# Mutating a minibinder against Bifidobacterium RelE

The starting design was a 71-residue minibinder that laid a short strand and a helix against the addiction module toxin RelE from Bifidobacterium. All structures and binding outcomes here came from computational prediction, not measurement.

Target: MNSELRRIAFTPEYLQDLKRLKKKHVDVHAIDAAVRAIMQRETSLLATKYRDHALGGQWRGFRELHISGDWLLIYCINDDALTLVLTRTGSHDRLLSSRVDARTIRGYRRL

Starting design: SAALLEVPLPEGAPPPLALAEALLDLSEDELVEFRESAREQIPGSKSDPAEIERIVKRVKDEAKAEVERRQ

Modelled complex:
Amino acid sequence: MNSELRRIAFTPEYLQDLKRLKKKHVDVHAIDAAVRAIMQRETSLLATKYRDHALGGQWRGFRELHISGDWLLIYCINDDALTLVLTRTGSHDRLLSSRVDARTIRGYRRL
Amino acid sequence: SAALLEVPLPEGAPPPLALAEALLDLSEDELVEFRESAREQIPGSKSDPAEIERIVKRVKDEAKAEVERRQ
Repeated sequence: MNSELRRIAFTPEYLQDLKRLKKKHVDVHAIDAAVRAIMQRETSLLATKYRDHALGGQWRGFRELHISGDWLLIYCINDDALTLVLTRTGSHDRLLSSRVDARTIRGYRRL
Repeated sequence: SAALLEVPLPEGAPPPLALAEALLDLSEDELVEFRESAREQIPGSKSDPAEIERIVKRVKDEAKAEVERRQ
């Protein structure tokens, strides 16, 4: 626990994702447990329950985990700023069809 | 553009979901003001630090209130 996060950041897309899930009556409280696991660096829980893994390609430097079933959370940690960036959340199909360009994705990391 | 909505996590901060929900409750005018305060991390900015702190405190207070309503 020597490196503690000092900030959390939300992308505008993450907030819209959350709004959409709430309109569909998804129980979004499950997000808090996953985020707590990230913030407390519970590596075993992330690897097993959440199947957390690094993303590649234009998402290099981001990770995704599975909150449940097809429901993903995409995030990154900017270690220099001690900031957790909650980037996107939603179904696998929806997030994979996103056409966010590489410059915008890199902007998510740079805070 | 990817204007991140950044919130400091001092001791006793509300859960991240409650913070996100409080941000969703902001009016469009308030959201614009909050985004302007976040963008004023540009070097040389003349933004009023007290106003930025007030907005952040409001977001945190709303998040705490939402947590209490759900218990």

Binder L5, V7 and L9 made backbone hydrogen bonds with target F10, I8 and R6, respectively, extending the target's sheet. Helix 1 covered a hydrophobic patch including target I8, F10, L15, L18 and V35. Salt bridges joined binder E6 to target R7 and binder E21 to target K22. Each variant was built on the best design so far, called the template, and all mutations are in the binder.

## Helix 2, the strand and helix 1

The model suggested that S37I hindered recognition of the target. S37, in helix 2, had no steady target contact, yet the isoleucine variant could not be placed confidently. Isoleucine may have affected the binder's own fold, but the contacts offered no explanation.

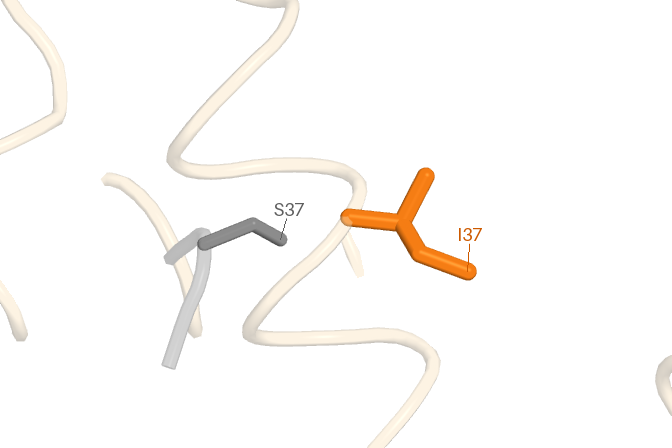
S37I laid onto the template's pose, with the old side chain gray and the new one orange; target residues, blue in these close-ups, are too distant to appear. The close-ups each come from a single predicted structure, whose polar contacts are dashed; the discussion ignores those that don't recur across predictions.

Following V7L and L17H, the complex was predicted to be more stable, and this variant became the template. L7 kept the backbone bond to target I8 and also reached F10. H17, in helix 1, stayed against target V28, H29 and D32 but lost L18. Binder L24 gained contacts with target K19 and K22, while binder R70 left target H29. Neither mutation could yet be credited alone.

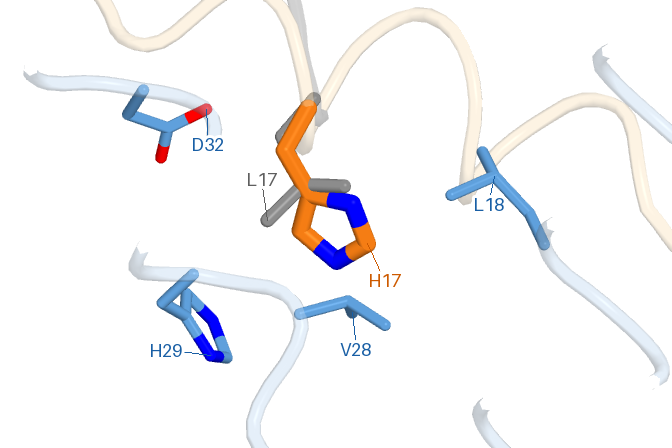
L17H with target L18, V28, H29 and D32.

Given H17L, the variant was expected to surpass the template, and it was carried forward. Leucine regained target L18, probably suiting the hydrophobic surface of L18 and V28 better than polar histidine. The reversion also isolated V7L: it was now the only difference from the start, so it accounted for the net predicted gain.

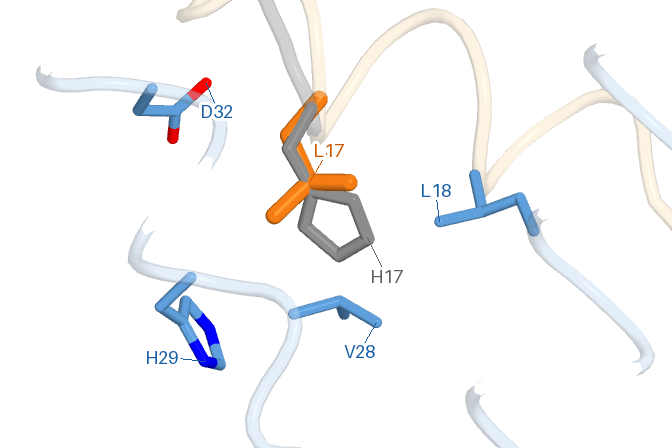
H17L with target L18, V28, H29 and D32.

It seemed that L5I favored predicted binding, so it too joined the template. The backbone bond to target F10 remained, while the side chain traded target L15 for P12. Binder L4 lost target L111, and binder L9 lost target I8. Beta-branched isoleucine suits strands, which may have mattered more than the contacts.

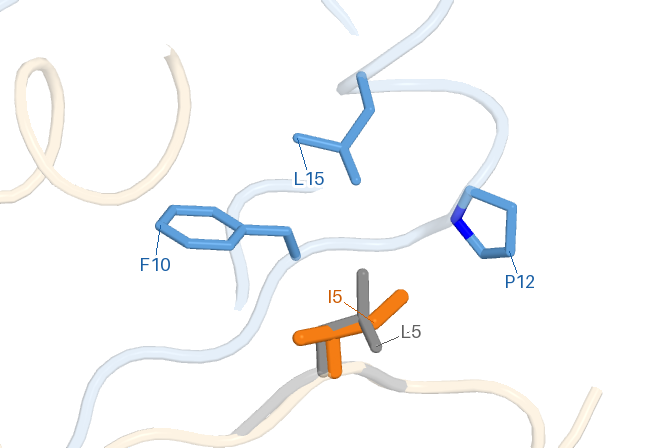
L5I with target F10, P12 and L15.

## The loop and its flanking strand and helix

P8F with P14E greatly weakened predicted affinity. P8, in the strand, had only grazed target R6 and R7, whereas F8 rested against R7. In the loop, P14 had no steady partner, and E14 brushed target R36 and M39. Other contacts appeared too, including binder P15 with target R36, so the loss was hard to explain from the interface.

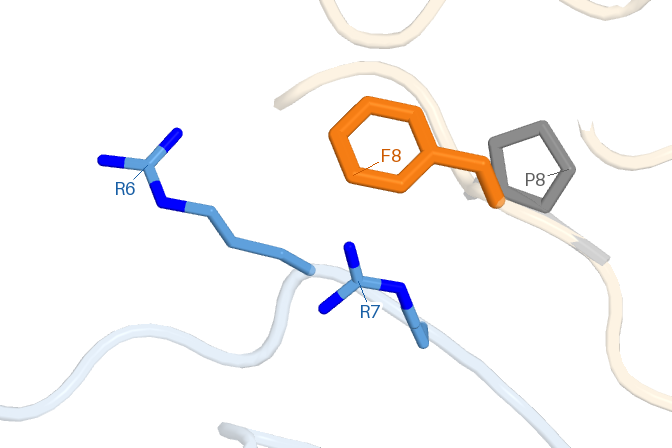
P8F with target R6 and R7.

The model suggested that P8F with K60A severely hindered recognition. The complex had no reliable arrangement from which to read new contacts. K60, in helix 3, had not engaged the target steadily. Both variants containing P8F had now fared badly, though neither isolated it.

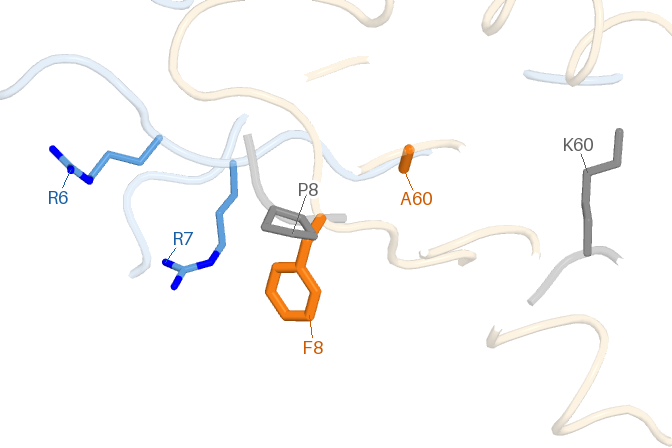
The P8F and K60A variant near target R6 and R7.

Following P16R and A20D, the complex was predicted to be far less stable, and the binder's position became uncertain. P16 had sat against target I8 and V35, and A20 against F10. Burying charges on this hydrophobic face was probably costly, although their separate effects were unknown.

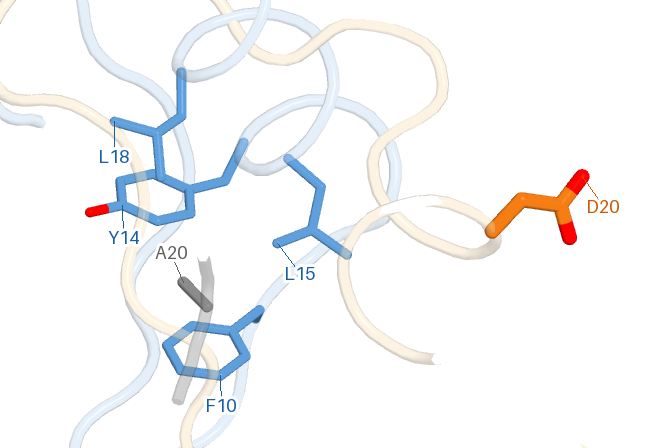
A20D laid onto the template's pose, with target F10, Y14, L15 and L18.

Given P14E and L19Y, the variant was expected to fall far short of the template. No convincing binding mode emerged. L19 had leaned on target F10 from helix 1, where a bulkier tyrosine with a polar hydroxyl may not have fitted, but the accompanying loop mutation left that open.

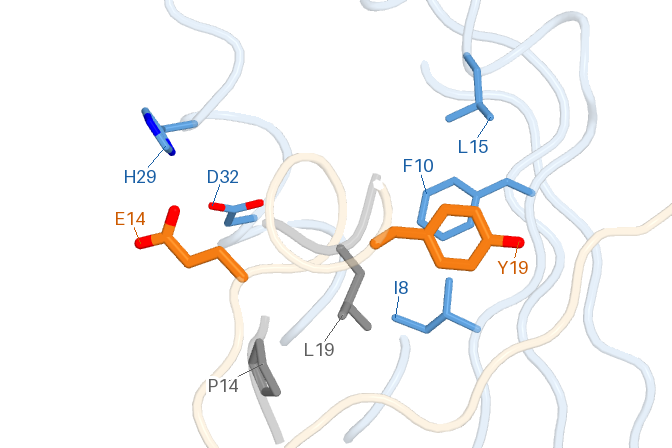
L19Y and P14E with target I8, F10, L15, H29 and D32.

It seemed that E11P with E28R was strongly unfavorable to predicted binding. Neither E11 in the loop nor E28 in helix 2 had held a steady target contact, yet the model could no longer dock the binder with confidence. An indirect effect on shape or charge was possible.

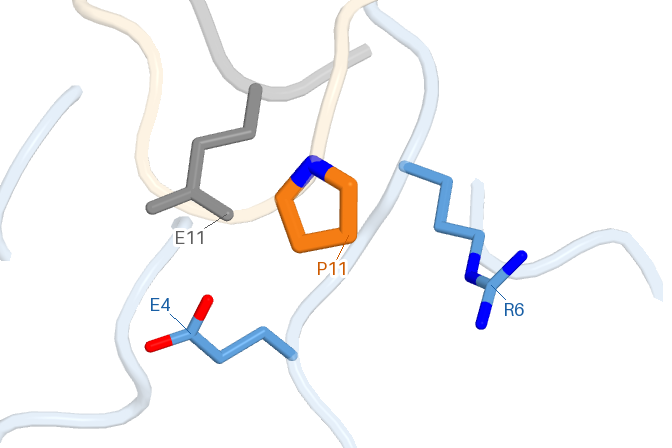
E11P with target E4 and R6.

## Helix 1 beside target K22

E21W sharply reduced predicted affinity. Glutamate had formed a salt bridge with target K22. Tryptophan lay against target L18, K22 and V28 but could not pair with the lysine's charge, and binder L24 also lost K22. The added hydrophobic contact apparently did not make up for the salt bridge.

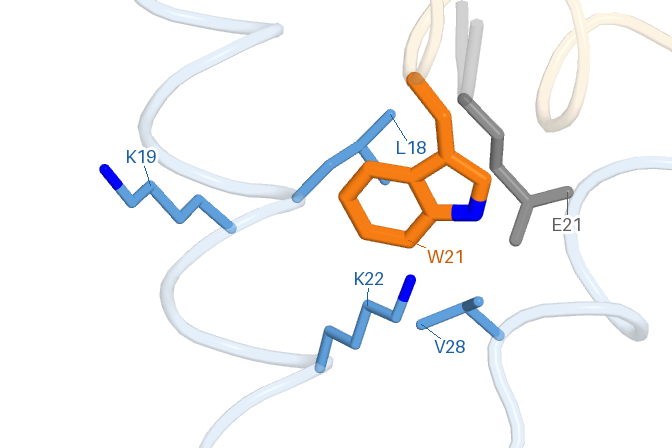
E21W with target L18, K19, K22 and V28.

## The strand and the loop after it

The model suggested that P14E alone left recognition about the same, and the template was kept. Neither proline nor glutamate contacted the target steadily, though binder L4 and L9 picked up contacts. The earlier losses involving P14E therefore probably came from P8F and L19Y, or from the combinations.

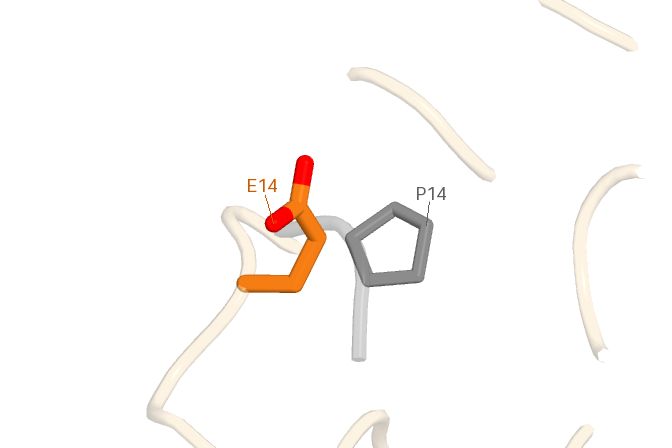
P14E, with no target residue near enough to be drawn.

Following E11P alone, the complex was predicted to be much less stable. Its geometry was again unresolved, so E28R was not needed for such a loss. Since E11 had no steady target partner, proline may have restricted the loop that links the strand to helix 1.

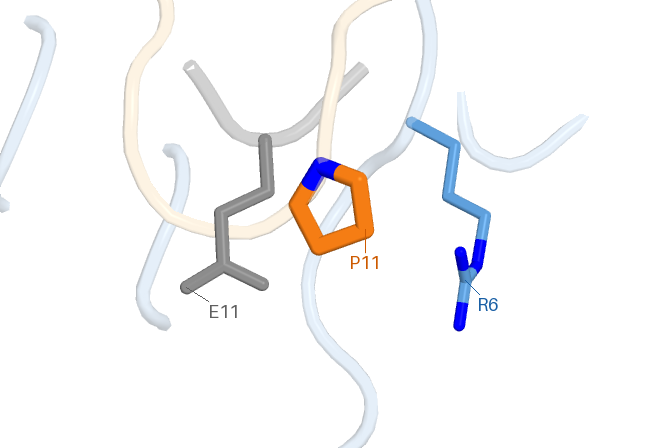
E11P with target R6.

Given P8F alone, the variant was expected to fall short of the template. F8 settled against target R6, but the salt bridge from binder E6 to target R7 disappeared, as did contacts from binder L9 to R7 and binder I5 to target P12. Proline may have held the strand's end in a useful shape. The drop was smaller than when P8F came with P14E or K60A.

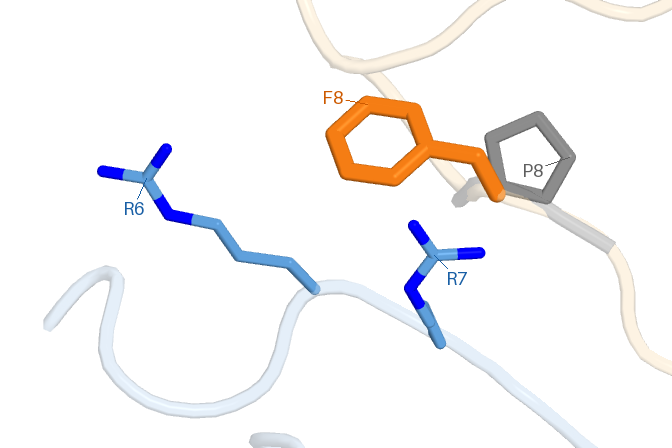
P8F with target R6 and R7.

It seemed that E6R was highly unfavorable to predicted binding, leaving no dependable model of the complex. The strand's glutamate had paired with target R7. Arginine removed that attraction and would have put two positive charges side by side, a likely cause of the loss.

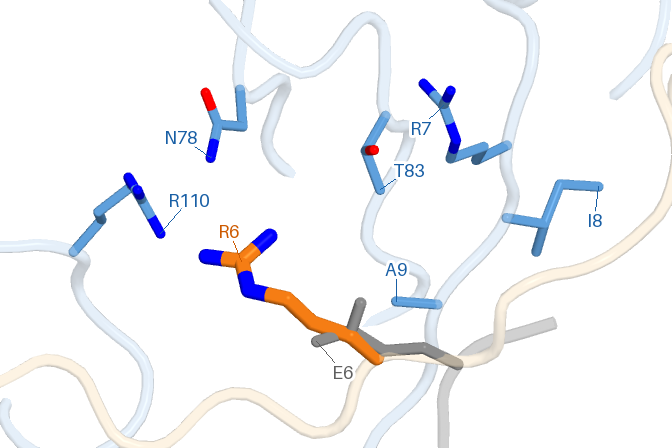
E6R with target R7, I8, A9, N78, T83 and R110.

P15S with V67A substantially weakened predicted affinity. P15 had only skimmed target D32, and serine hydrogen-bonded to it, while binder I5 lost target P12. Position 67, in helix 3, had no steady target contact before or after. A looser loop or poorer internal packing might have outweighed the new bond, but the two were not separated.

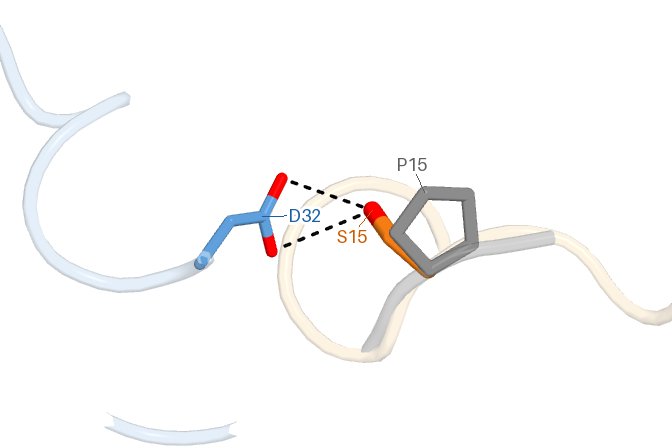
P15S with target D32.

## The contacts near target P12 and V35

The model suggested that A3F with P8F greatly hindered recognition. A3, near the N-terminus, had lightly touched target P12, and the variant could not be positioned reliably. The loss exceeded that of P8F alone, hinting that a ring at position 3 added a penalty in this combination.

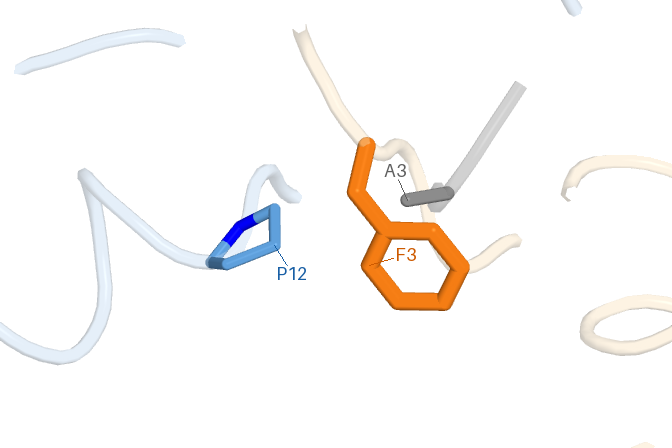
A3F with target P12.

Following P16L, the complex was predicted to be far less stable, with no trustworthy pose. Proline had nestled against target I8 and V35 at the start of helix 1. Leucine is also hydrophobic, so the position probably needed proline's compact shape or backbone constraint, which the earlier arginine also lacked.

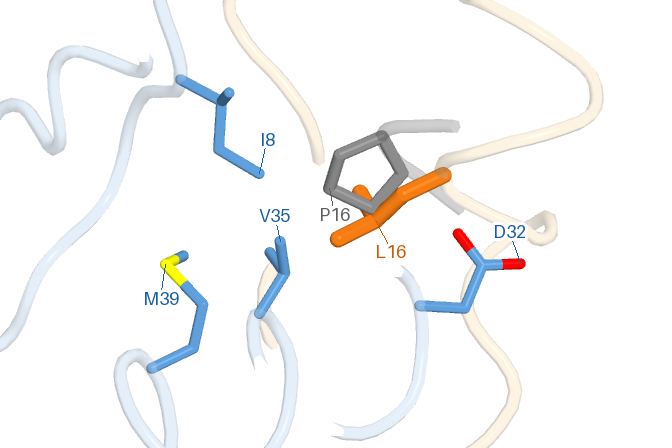
P16L with target I8, D32, V35 and M39.

Given A3F and E28R, the variant was expected to bind far more weakly than the template. The mutations replaced a slight contact with target P12 and a helix 2 residue with no steady partner, and the binder's placement became ambiguous. Neither was tested alone, and the contacts did not explain the result.

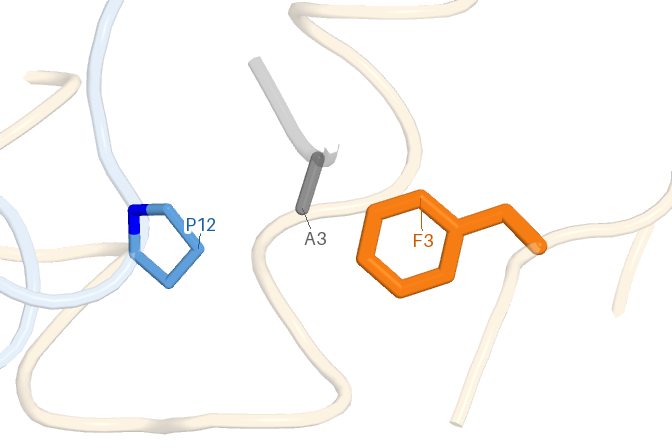
A3F laid onto the template's pose, with target P12.

## The whole interface

The best design carried L5I and V7L, with leucine restored at position 17. It was predicted to bind far better than the start, with a confidently modelled interface.

Final design: SAALIELPLPEGAPPPLALAEALLDLSEDELVEFRESAREQIPGSKSDPAEIERIVKRVKDEAKAEVERRQ

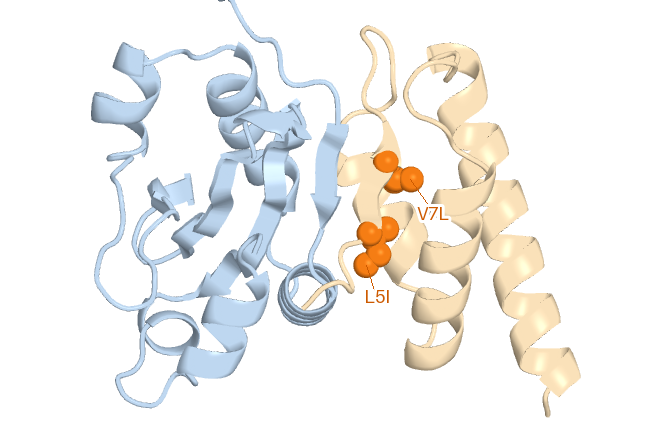
The final complex, with the target pale blue, the binder pale orange and the side chains changed by L5I and V7L as orange spheres.

The predictions favored a strand whose backbone paired with target R6, I8 and F10, with isoleucine at binder position 5 beside target P12 and leucine at 7. L7's early side-chain contact with F10 did not persist in the final model, so the reason for its benefit remained uncertain.

On helix 1, they favored compact proline at 16 against target I8 and V35, and leucine over histidine at 17 against target L18 and V28. Binder L19, A20 and L23 covered target F10, while binder L23, L24 and L31 met target L15. None of these five was mutated alone, but their setting suggested keeping them nonpolar. Glutamates at binder 6 and 21 suited target R7 and K22.

The predictions argued against losing either salt bridge, replacing P8 with phenylalanine, or putting proline at 11 or isoleucine at 37. Charges or extra bulk on the buried face of helix 1 also looked risky. Among positions without steady target contact, only 14 was shown to tolerate a mutation, so distance from the target was a poor guide to what could be changed.